The target is a bacterial OmpA-like domain-containing protein.

Target sequence: MNDNPSMKIEIGGHTDNVGSKEYNQTLSTNRAKSVYDYLISQGISKYRLAYKGYDFSVPVADNGTDEGRAQNRRTEFKVISIN

Starting minibinder sequence: MTYKELFKETVEKYANILSKYESKKEFKKKVKEFVKVLGVDEEDIDSYDSLYAFMMMTMLLLMMKLKLFDKETQKEIKEAEKEAFKKLEELKNQ

This is the structural model for those sequences.
Amino acid sequence: MNDNPSMKIEIGGHTDNVGSKEYNQTLSTNRAKSVYDYLISQGISKYRLAYKGYDFSVPVADNGTDEGRAQNRRTEFKVISIN
Amino acid sequence: MTYKELFKETVEKYANILSKYESKKEFKKKVKEFVKVLGVDEEDIDSYDSLYAFMMMTMLLLMMKLKLFDKETQKEIKEAEKEAFKKLEELKNQ
Repeated sequence: MNDNPSMKIEIGGHTDNVGSKEYNQTLSTNRAKSVYDYLISQGISKYRLAYKGYDFSVPVADNGTDEGRAQNRRTEFKVISIN
Repeated sequence: MTYKELFKETVEKYANILSKYESKKEFKKKVKEFVKVLGVDEEDIDSYDSLYAFMMMTMLLLMMKLKLFDKETQKEIKEAEKEAFKKLEELKNQ
């Protein structure tokens, strides 16, 4: 039995604030889906994975600087269930 | 220690542990693939979030194959994962 067979992971896509919210919603969703699809192609059960685009609504750095925008353009893994 | 330095240390440690099963060159090629899928260049693994994503992706893929490795290698993988995540959290708090 593999370790953590009940763990569920959300793959979250995030953008900086350049462009419309609608554009960034699509972009962030597609980036998260790309990681999701890759993991499934490698044999990870789809029932252990979810994906979601967050557009620019959850920044981790200042969108007013090039450095901050680069940090905001990211993919996050979040544990959403252990059972 | 920096996030980029921890990334390099972690990659090298996994490469050593897995060397019975695949060459270090083959493993490092997979690492480049992982980073590309995550949307970052290896030279841009320099933040908590990018390194956490890399470590989680690597953990998921290694845990899927865990029972294909001998028991000593299984133990080394688990210890390396625990150490890597611990160091990552220590860096975040500095």

The structures and effects on binding described here are all computed predictions, plausible estimates rather than measurements.

The first design combines M57I and L60Y, and its predicted affinity for the target is sharply reduced. Both positions lie in the binder's third helix, where M57 rests against target Y38, L39 and F77, and L60 against target I9 and F77. The mutant cannot be placed reliably on the target, so there are no new contacts to read. A branched isoleucine or a bulky tyrosine may fit this hydrophobic patch poorly. The starting sequence remains the working design.

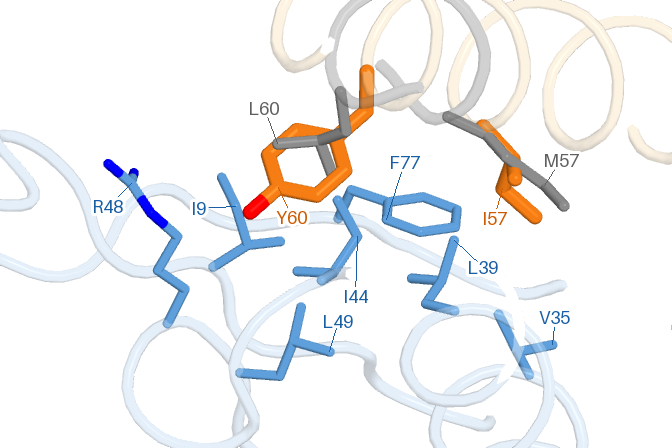
M57I and L60Y beside target I9, L39 and F77, with old side chains in gray, new ones in orange and target residues in blue. In every panel, a dashed line is a polar contact in that particular model; a bond that most other predictions lack is treated as absent in the text.

Applied to the working design, S47N with D49Q is predicted to favor binding. Binder D49, in helix 3, lies against target R74 but also near the like charge of target E76. Glutamine removes that charge, keeps R74 and reaches target V60 and Q71. In the preceding loop, S47 has no steady partner, while N47 grazes Q71. Relief of repulsion is a likely contributor, though the two mutations cannot be separated. The gain comes even as binder A53 and M57 ease off target F77 and binder K78 loses its salt bridge to target D3. Both mutations are kept.

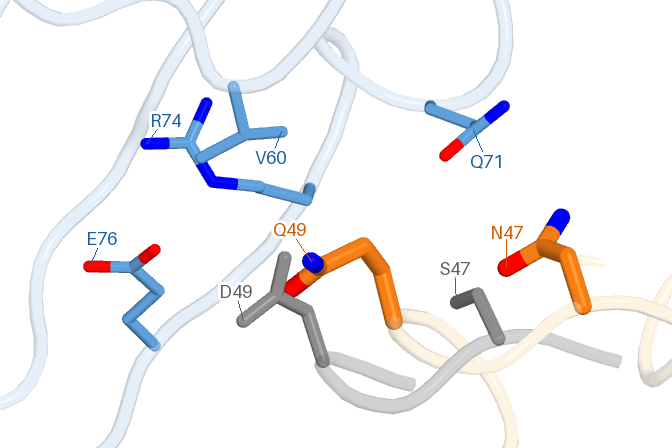
S47N and D49Q with target V60, Q71, R74 and E76.

By the model's reckoning, the V40Y variant is a stronger binder than the working design. Valine at this loop position makes no lasting contact, whereas the longer tyrosine just reaches target R73, R74 and T75. A ring tipped with a hydroxyl plausibly suits this polar stretch. V40Y is carried forward.

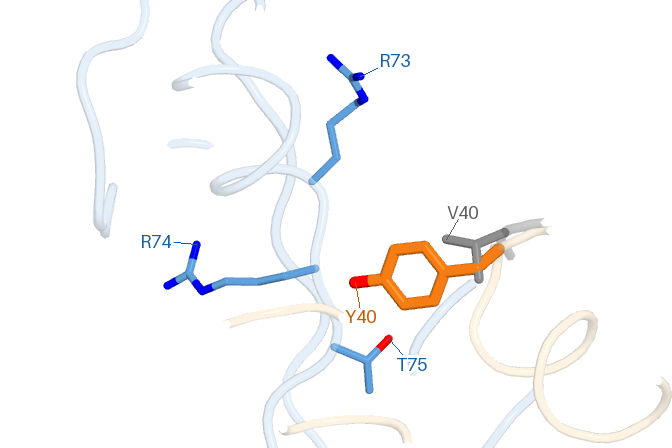
V40Y with target R73, R74 and T75.

Introduced together, V37N and M63Q produce a large predicted loss in binding. Binder V37, in helix 2, sits against target V35 and Y38, and asparagine keeps only Y38. Binder L38 shifts from target T75 to V35, and binder Q49 lets go of target Q71. Position 63, in helix 3, has no steady contact in either form, so a polar amide in a nonpolar spot at 37 is the likelier cause. Neither mutation is kept.

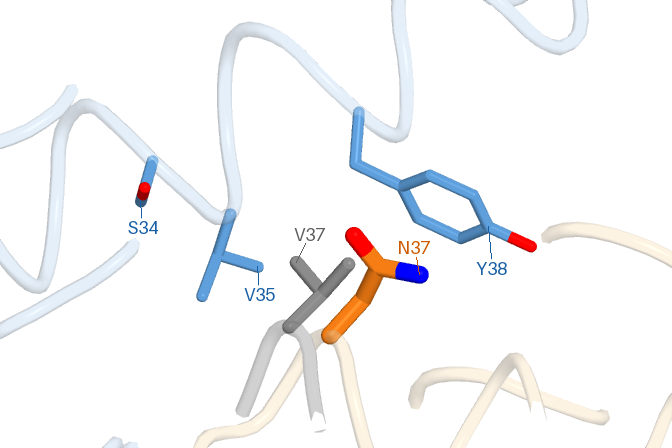
V37N with target S34, V35 and Y38.

What L38F and L61V produce in the model is much weaker binding. In helix 2, binder L38 lies against target T75 and F77, but phenylalanine only brushes target V35 and T75. In helix 3, binder L61 spans target L39 and Q42, and the shorter valine retains just Q42. Both changes appear to loosen hydrophobic packing, and a new hydrogen bond from binder K65 to Q42 does not compensate. The pair is dropped.

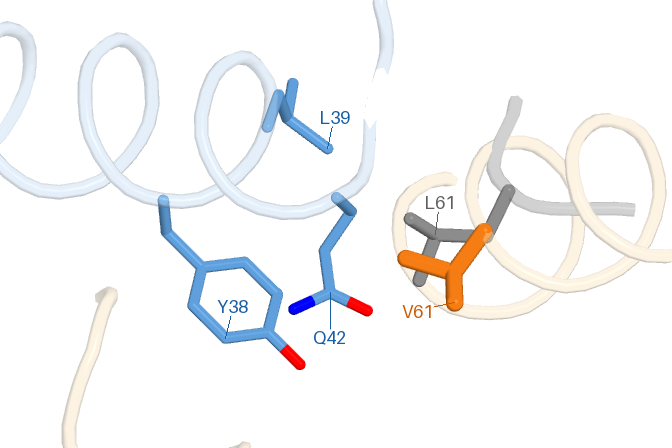
L61V with target Y38, L39 and Q42.

With V37L alone, the target is expected to find the binder a far looser partner. Leucine keeps valine's contacts with target V35 and Y38 and adds S34. Elsewhere, binder Y40 and Y52 settle onto target R74 and F77 respectively, but binder E33 loses target Y38, and binder N47 and Q49 lose target Q71. The extra bulk probably shifts how the whole binder sits, so valine stays.

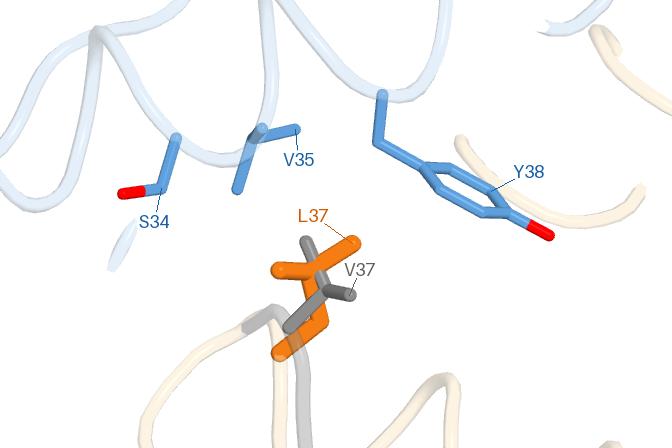
V37L with target S34, V35 and Y38.

After Y40F and Q49H, computed affinity is reduced. Without its hydroxyl, binder residue 40 loses its light touch on target R73, R74 and T75. Histidine at 49 holds target V60 and R74 but not Q71, while binder L60 picks up target M1. Either loss along this polar edge could be responsible, and the working design is unchanged.

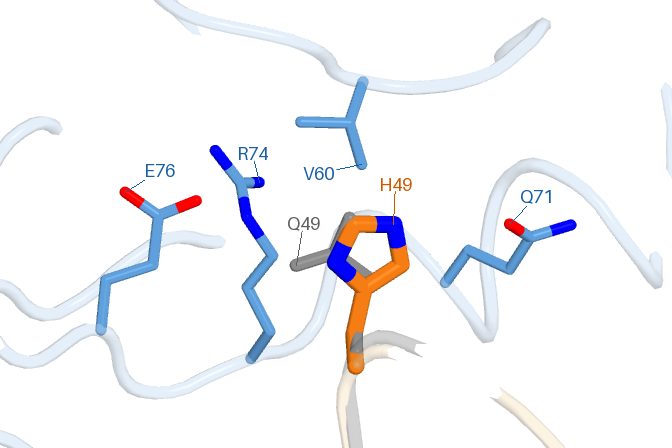
Q49H with target V60, Q71, R74 and E76.

Made in the working design, A53V strongly disfavors binding in the prediction. This helix 3 alanine skims target T75 and F77, and valine skims only T75. Binder L38, N47 and Q49 also lose their hold on target T75, Q71 and V60 respectively. Alanine is retained, its small size apparently letting its neighbors close in.

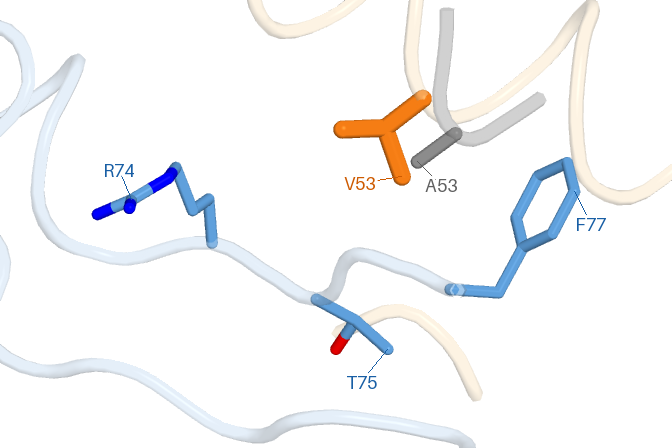
A53V with target R74, T75 and F77.

The model judges the L60F variant a weaker binder than the working design. Phenylalanine meets target I9 and F77 just as leucine does, and binder L38 even gains a backbone hydrogen bond to target R31. The contacts do not explain the loss, and the mutation is set aside.

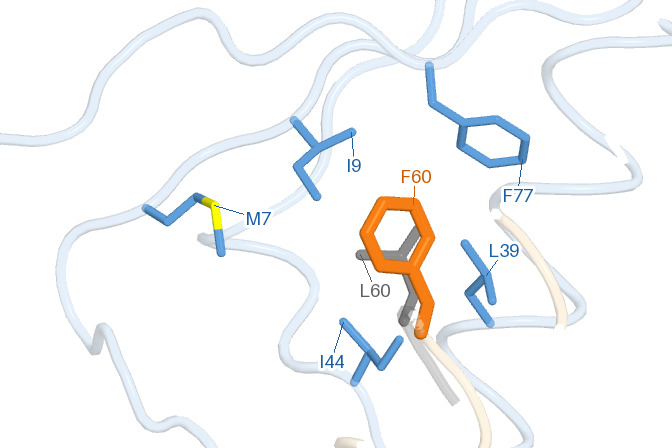
L60F with target I9, L39, I44 and F77.

Introducing F34Y and M57H produces a large loss in predicted binding. Binder F34, in helix 2, leans on target Y38, and binder M57 on target Y38 and F77. The mutant has no dependable binding orientation. Both mutations bring polar groups into a nonpolar contact, which may be the trouble, but neither can be singled out and neither is kept.

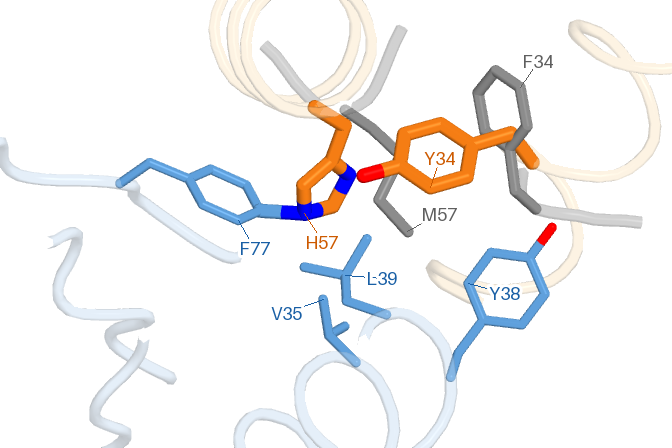
F34Y and M57H with target V35, Y38, L39 and F77.

What K67P yields is essentially unaltered predicted binding. Neither lysine nor proline at this helix 3 position engages the target steadily. Binder L38 gains target V35 while binder Q49 loses target Q71. Proline usually disturbs a helix, but may be tolerated here because it lies beyond the binding stretch. The working design keeps its lysine.

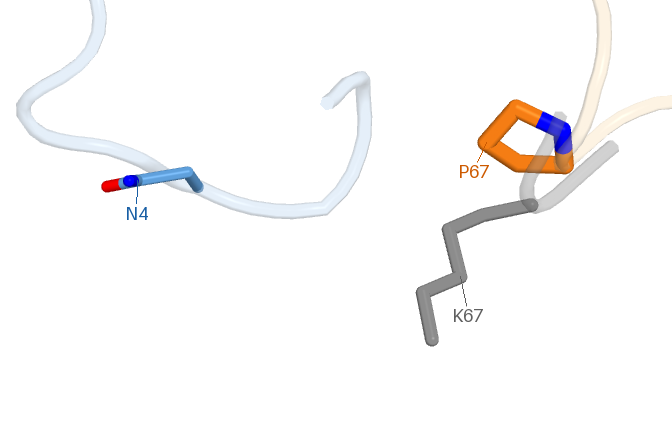
K67P with target N4.

If Y40F and L60M are built in, the target is predicted to find the binder a looser partner. Binder F40 still grazes target R73 but no longer R74 or T75. Methionine at 60 keeps target I9 and F77 and adds I44. Both designs containing Y40F lose ground, which hints that the hydroxyl matters, although each carries another mutation. The pair is discarded.

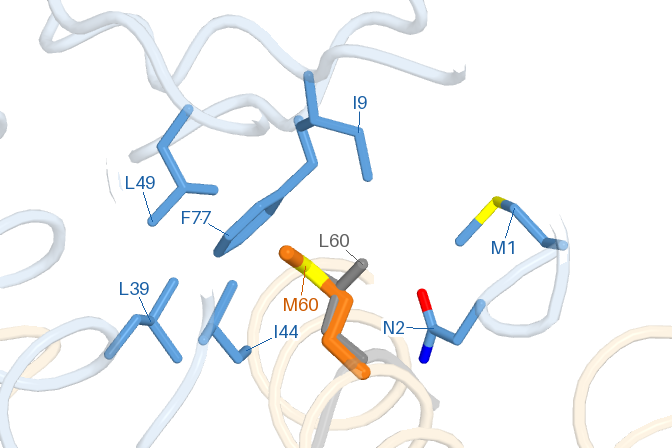
L60M with target I9, L39, I44 and F77.

Modelled affinity after V37M and L60M is greatly reduced. Binder M60 preserves the contacts with target I9 and F77, but M37 gives up target V35 and keeps only Y38. Binder E33 and Q49 also part from target Y38 and Q71 respectively. Asparagine, leucine and methionine at 37 have all accompanied large losses, suggesting a site that fits valine's compact shape. The working design stands.

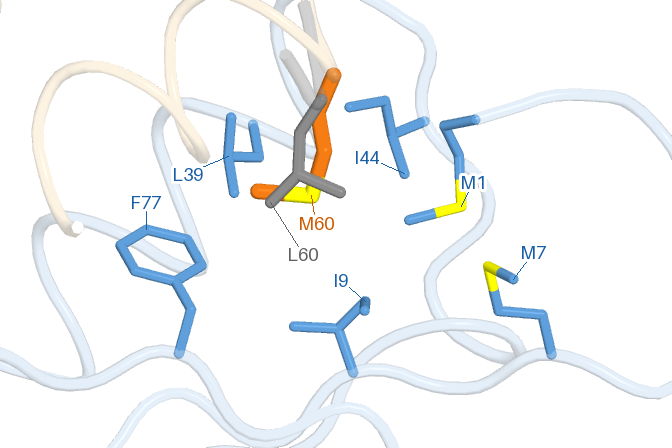
L60M with target M7, I9, I44 and F77.

Applied to the working design, E33Y is about neutral for predicted binding. In helix 2, tyrosine lies against target Y38 as glutamate does, while binder L60 slips off target I9. An aromatic ring seems to offer no net advantage here, and it is not adopted.

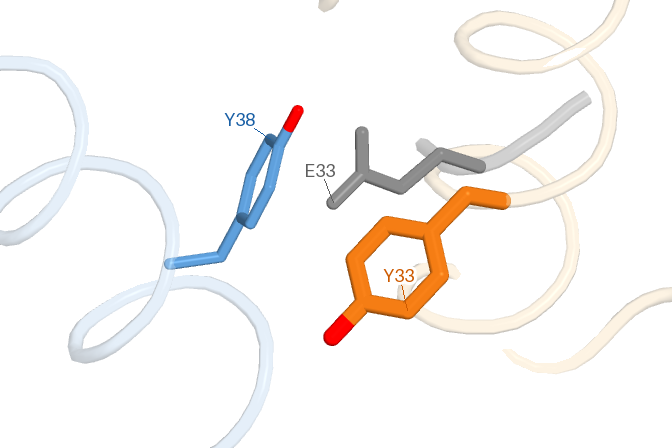
E33Y with target Y38.

By the model's estimate, the variant with M57G and M63K binds more weakly than the working design. Binder M57 contacts target Y38 and F77, whereas glycine scarcely reaches F77. Position 63 still has no steady partner, and binder L38 gains target V35. Glycine probably leaves a gap and may soften the helix, though a cost from the lysine cannot be excluded. Neither is retained.

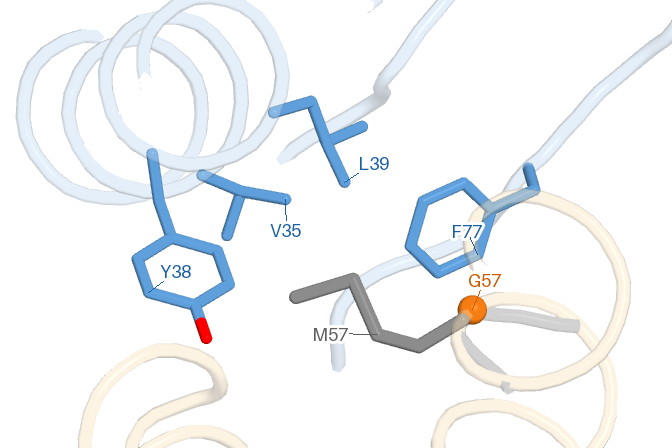
M57G with target V35, Y38, L39 and F77.

Put into the working design, Y52Q and L60N produce a loss in computed binding. Binder position 52, in helix 3, touches target F77 lightly with either side chain. At 60, leucine's firm contact with target I9 and F77 gives way to glancing ones with target M1, I9, I44 and F77. A small amide is presumably a poor match for this greasy surface. The pair is dropped.

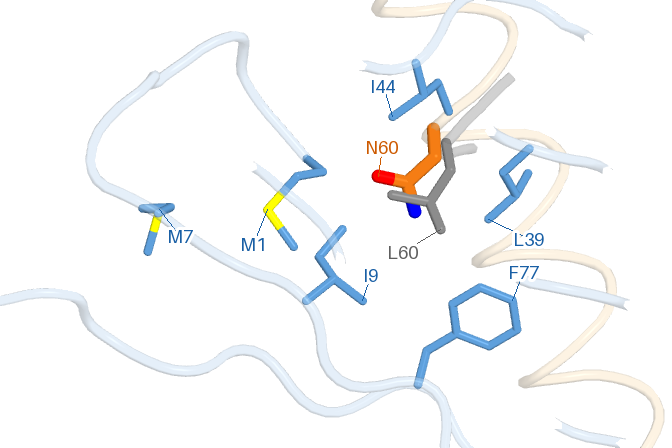
L60N with target M1, I9, I44 and F77.

What M56Q and M57L produce, in the prediction, is tighter binding. In helix 3, glutamine at 56 lies against target F77 as methionine did. Leucine at 57 keeps F77 and trades target Y38 for L39, and binder V37 gains a backbone hydrogen bond to target S34. Leucine may seat the helix more snugly, but the credit belongs to the pair, and both enter the working design.

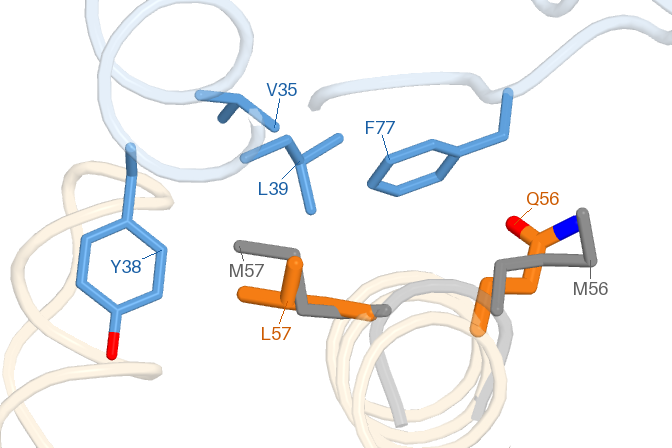
M56Q and M57L with target V35, Y38, L39 and F77.

With E33R and L57I engineered in, the target is expected to find the binder a looser partner. Arginine at 33 stays against target Y38 but lacks the hydrogen bond that glutamate makes to it. Isoleucine at 57 keeps target L39 and F77 and adds Y38, yet the backbone bond from binder V37 to target S34 disappears. The lost hydrogen bonds may outweigh the added packing. Neither mutation is kept.

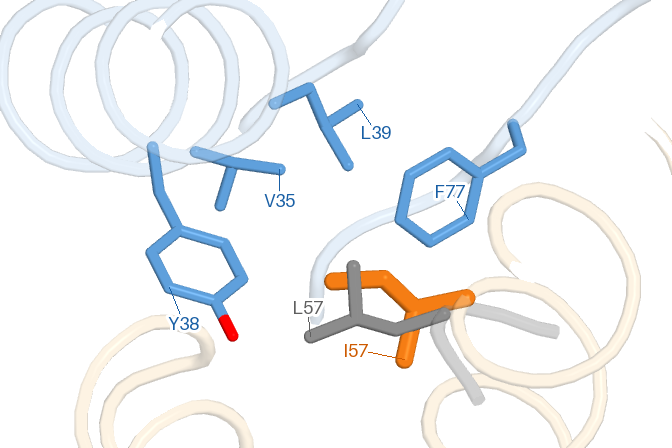
L57I with target V35, Y38, L39 and F77.

Predicted affinity after L60Q is reduced. Binder L60 rests on target F77, and glutamine leaves it for target I9. Taken with the other replacements at 60, this suggests that both leucine's shape and its nonpolar character count. Leucine stays.

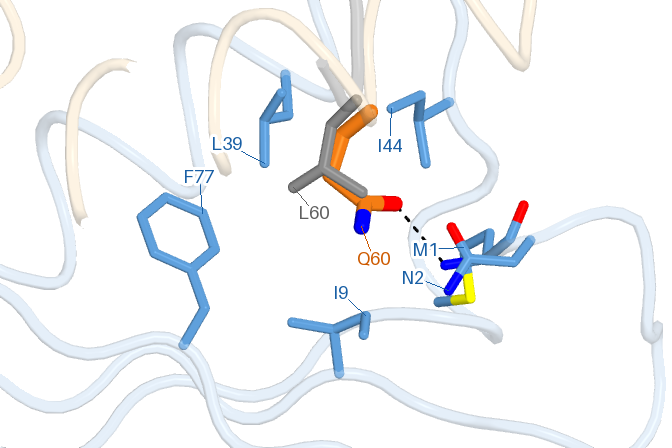
L60Q with target I9, L39, I44 and F77.

The best design overall carries V40Y, S47N, D49Q, M56Q and M57L. It is predicted to bind far better than the starting sequence, with a confidently modelled interface.

Final sequence: MTYKELFKETVEKYANILSKYESKKEFKKKVKEFVKVLGYDEEDIDNYQSLYAFMQLTMLLLMMKLKLFDKETQKEIKEAEKEAFKKLEELKNQ

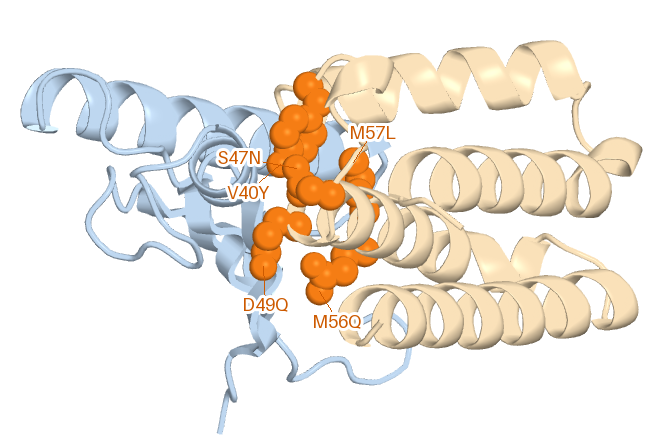
The final complex, with the target in pale blue, the binder in pale orange and the side chains that differ from the start as orange spheres.

The predictions favor a binder that covers target V35, Y38, L39 and F77 with closely fitted, mostly nonpolar side chains. On binder helix 2, that means F34 against target Y38, a compact valine at 37, and L38 against target T75 and F77. Binder E33 hydrogen-bonds to Y38, although tyrosine does about as well there. On helix 3, leucines at 57, 60 and 61 cover target L39 and F77 between them, M64 lies along target Q42, G43 and I44, and position 53 does better as alanine than as valine. Glutamine serves at 56, at least alongside L57.

At the polar edge, the predictions favor neutral polar side chains on the binder: Y40, which in the final model hydrogen-bonds to the backbone of target R73, and N47 and Q49 by target Q71, leaving no acid at 49 beside target E76. They argue against extra bulk at binder 37 or 53 and against replacing L60. Judging from paired mutations only, it also seems best to avoid removing the hydroxyl at 40, enlarging 38, shortening 61, or putting glycine, histidine or isoleucine at 57.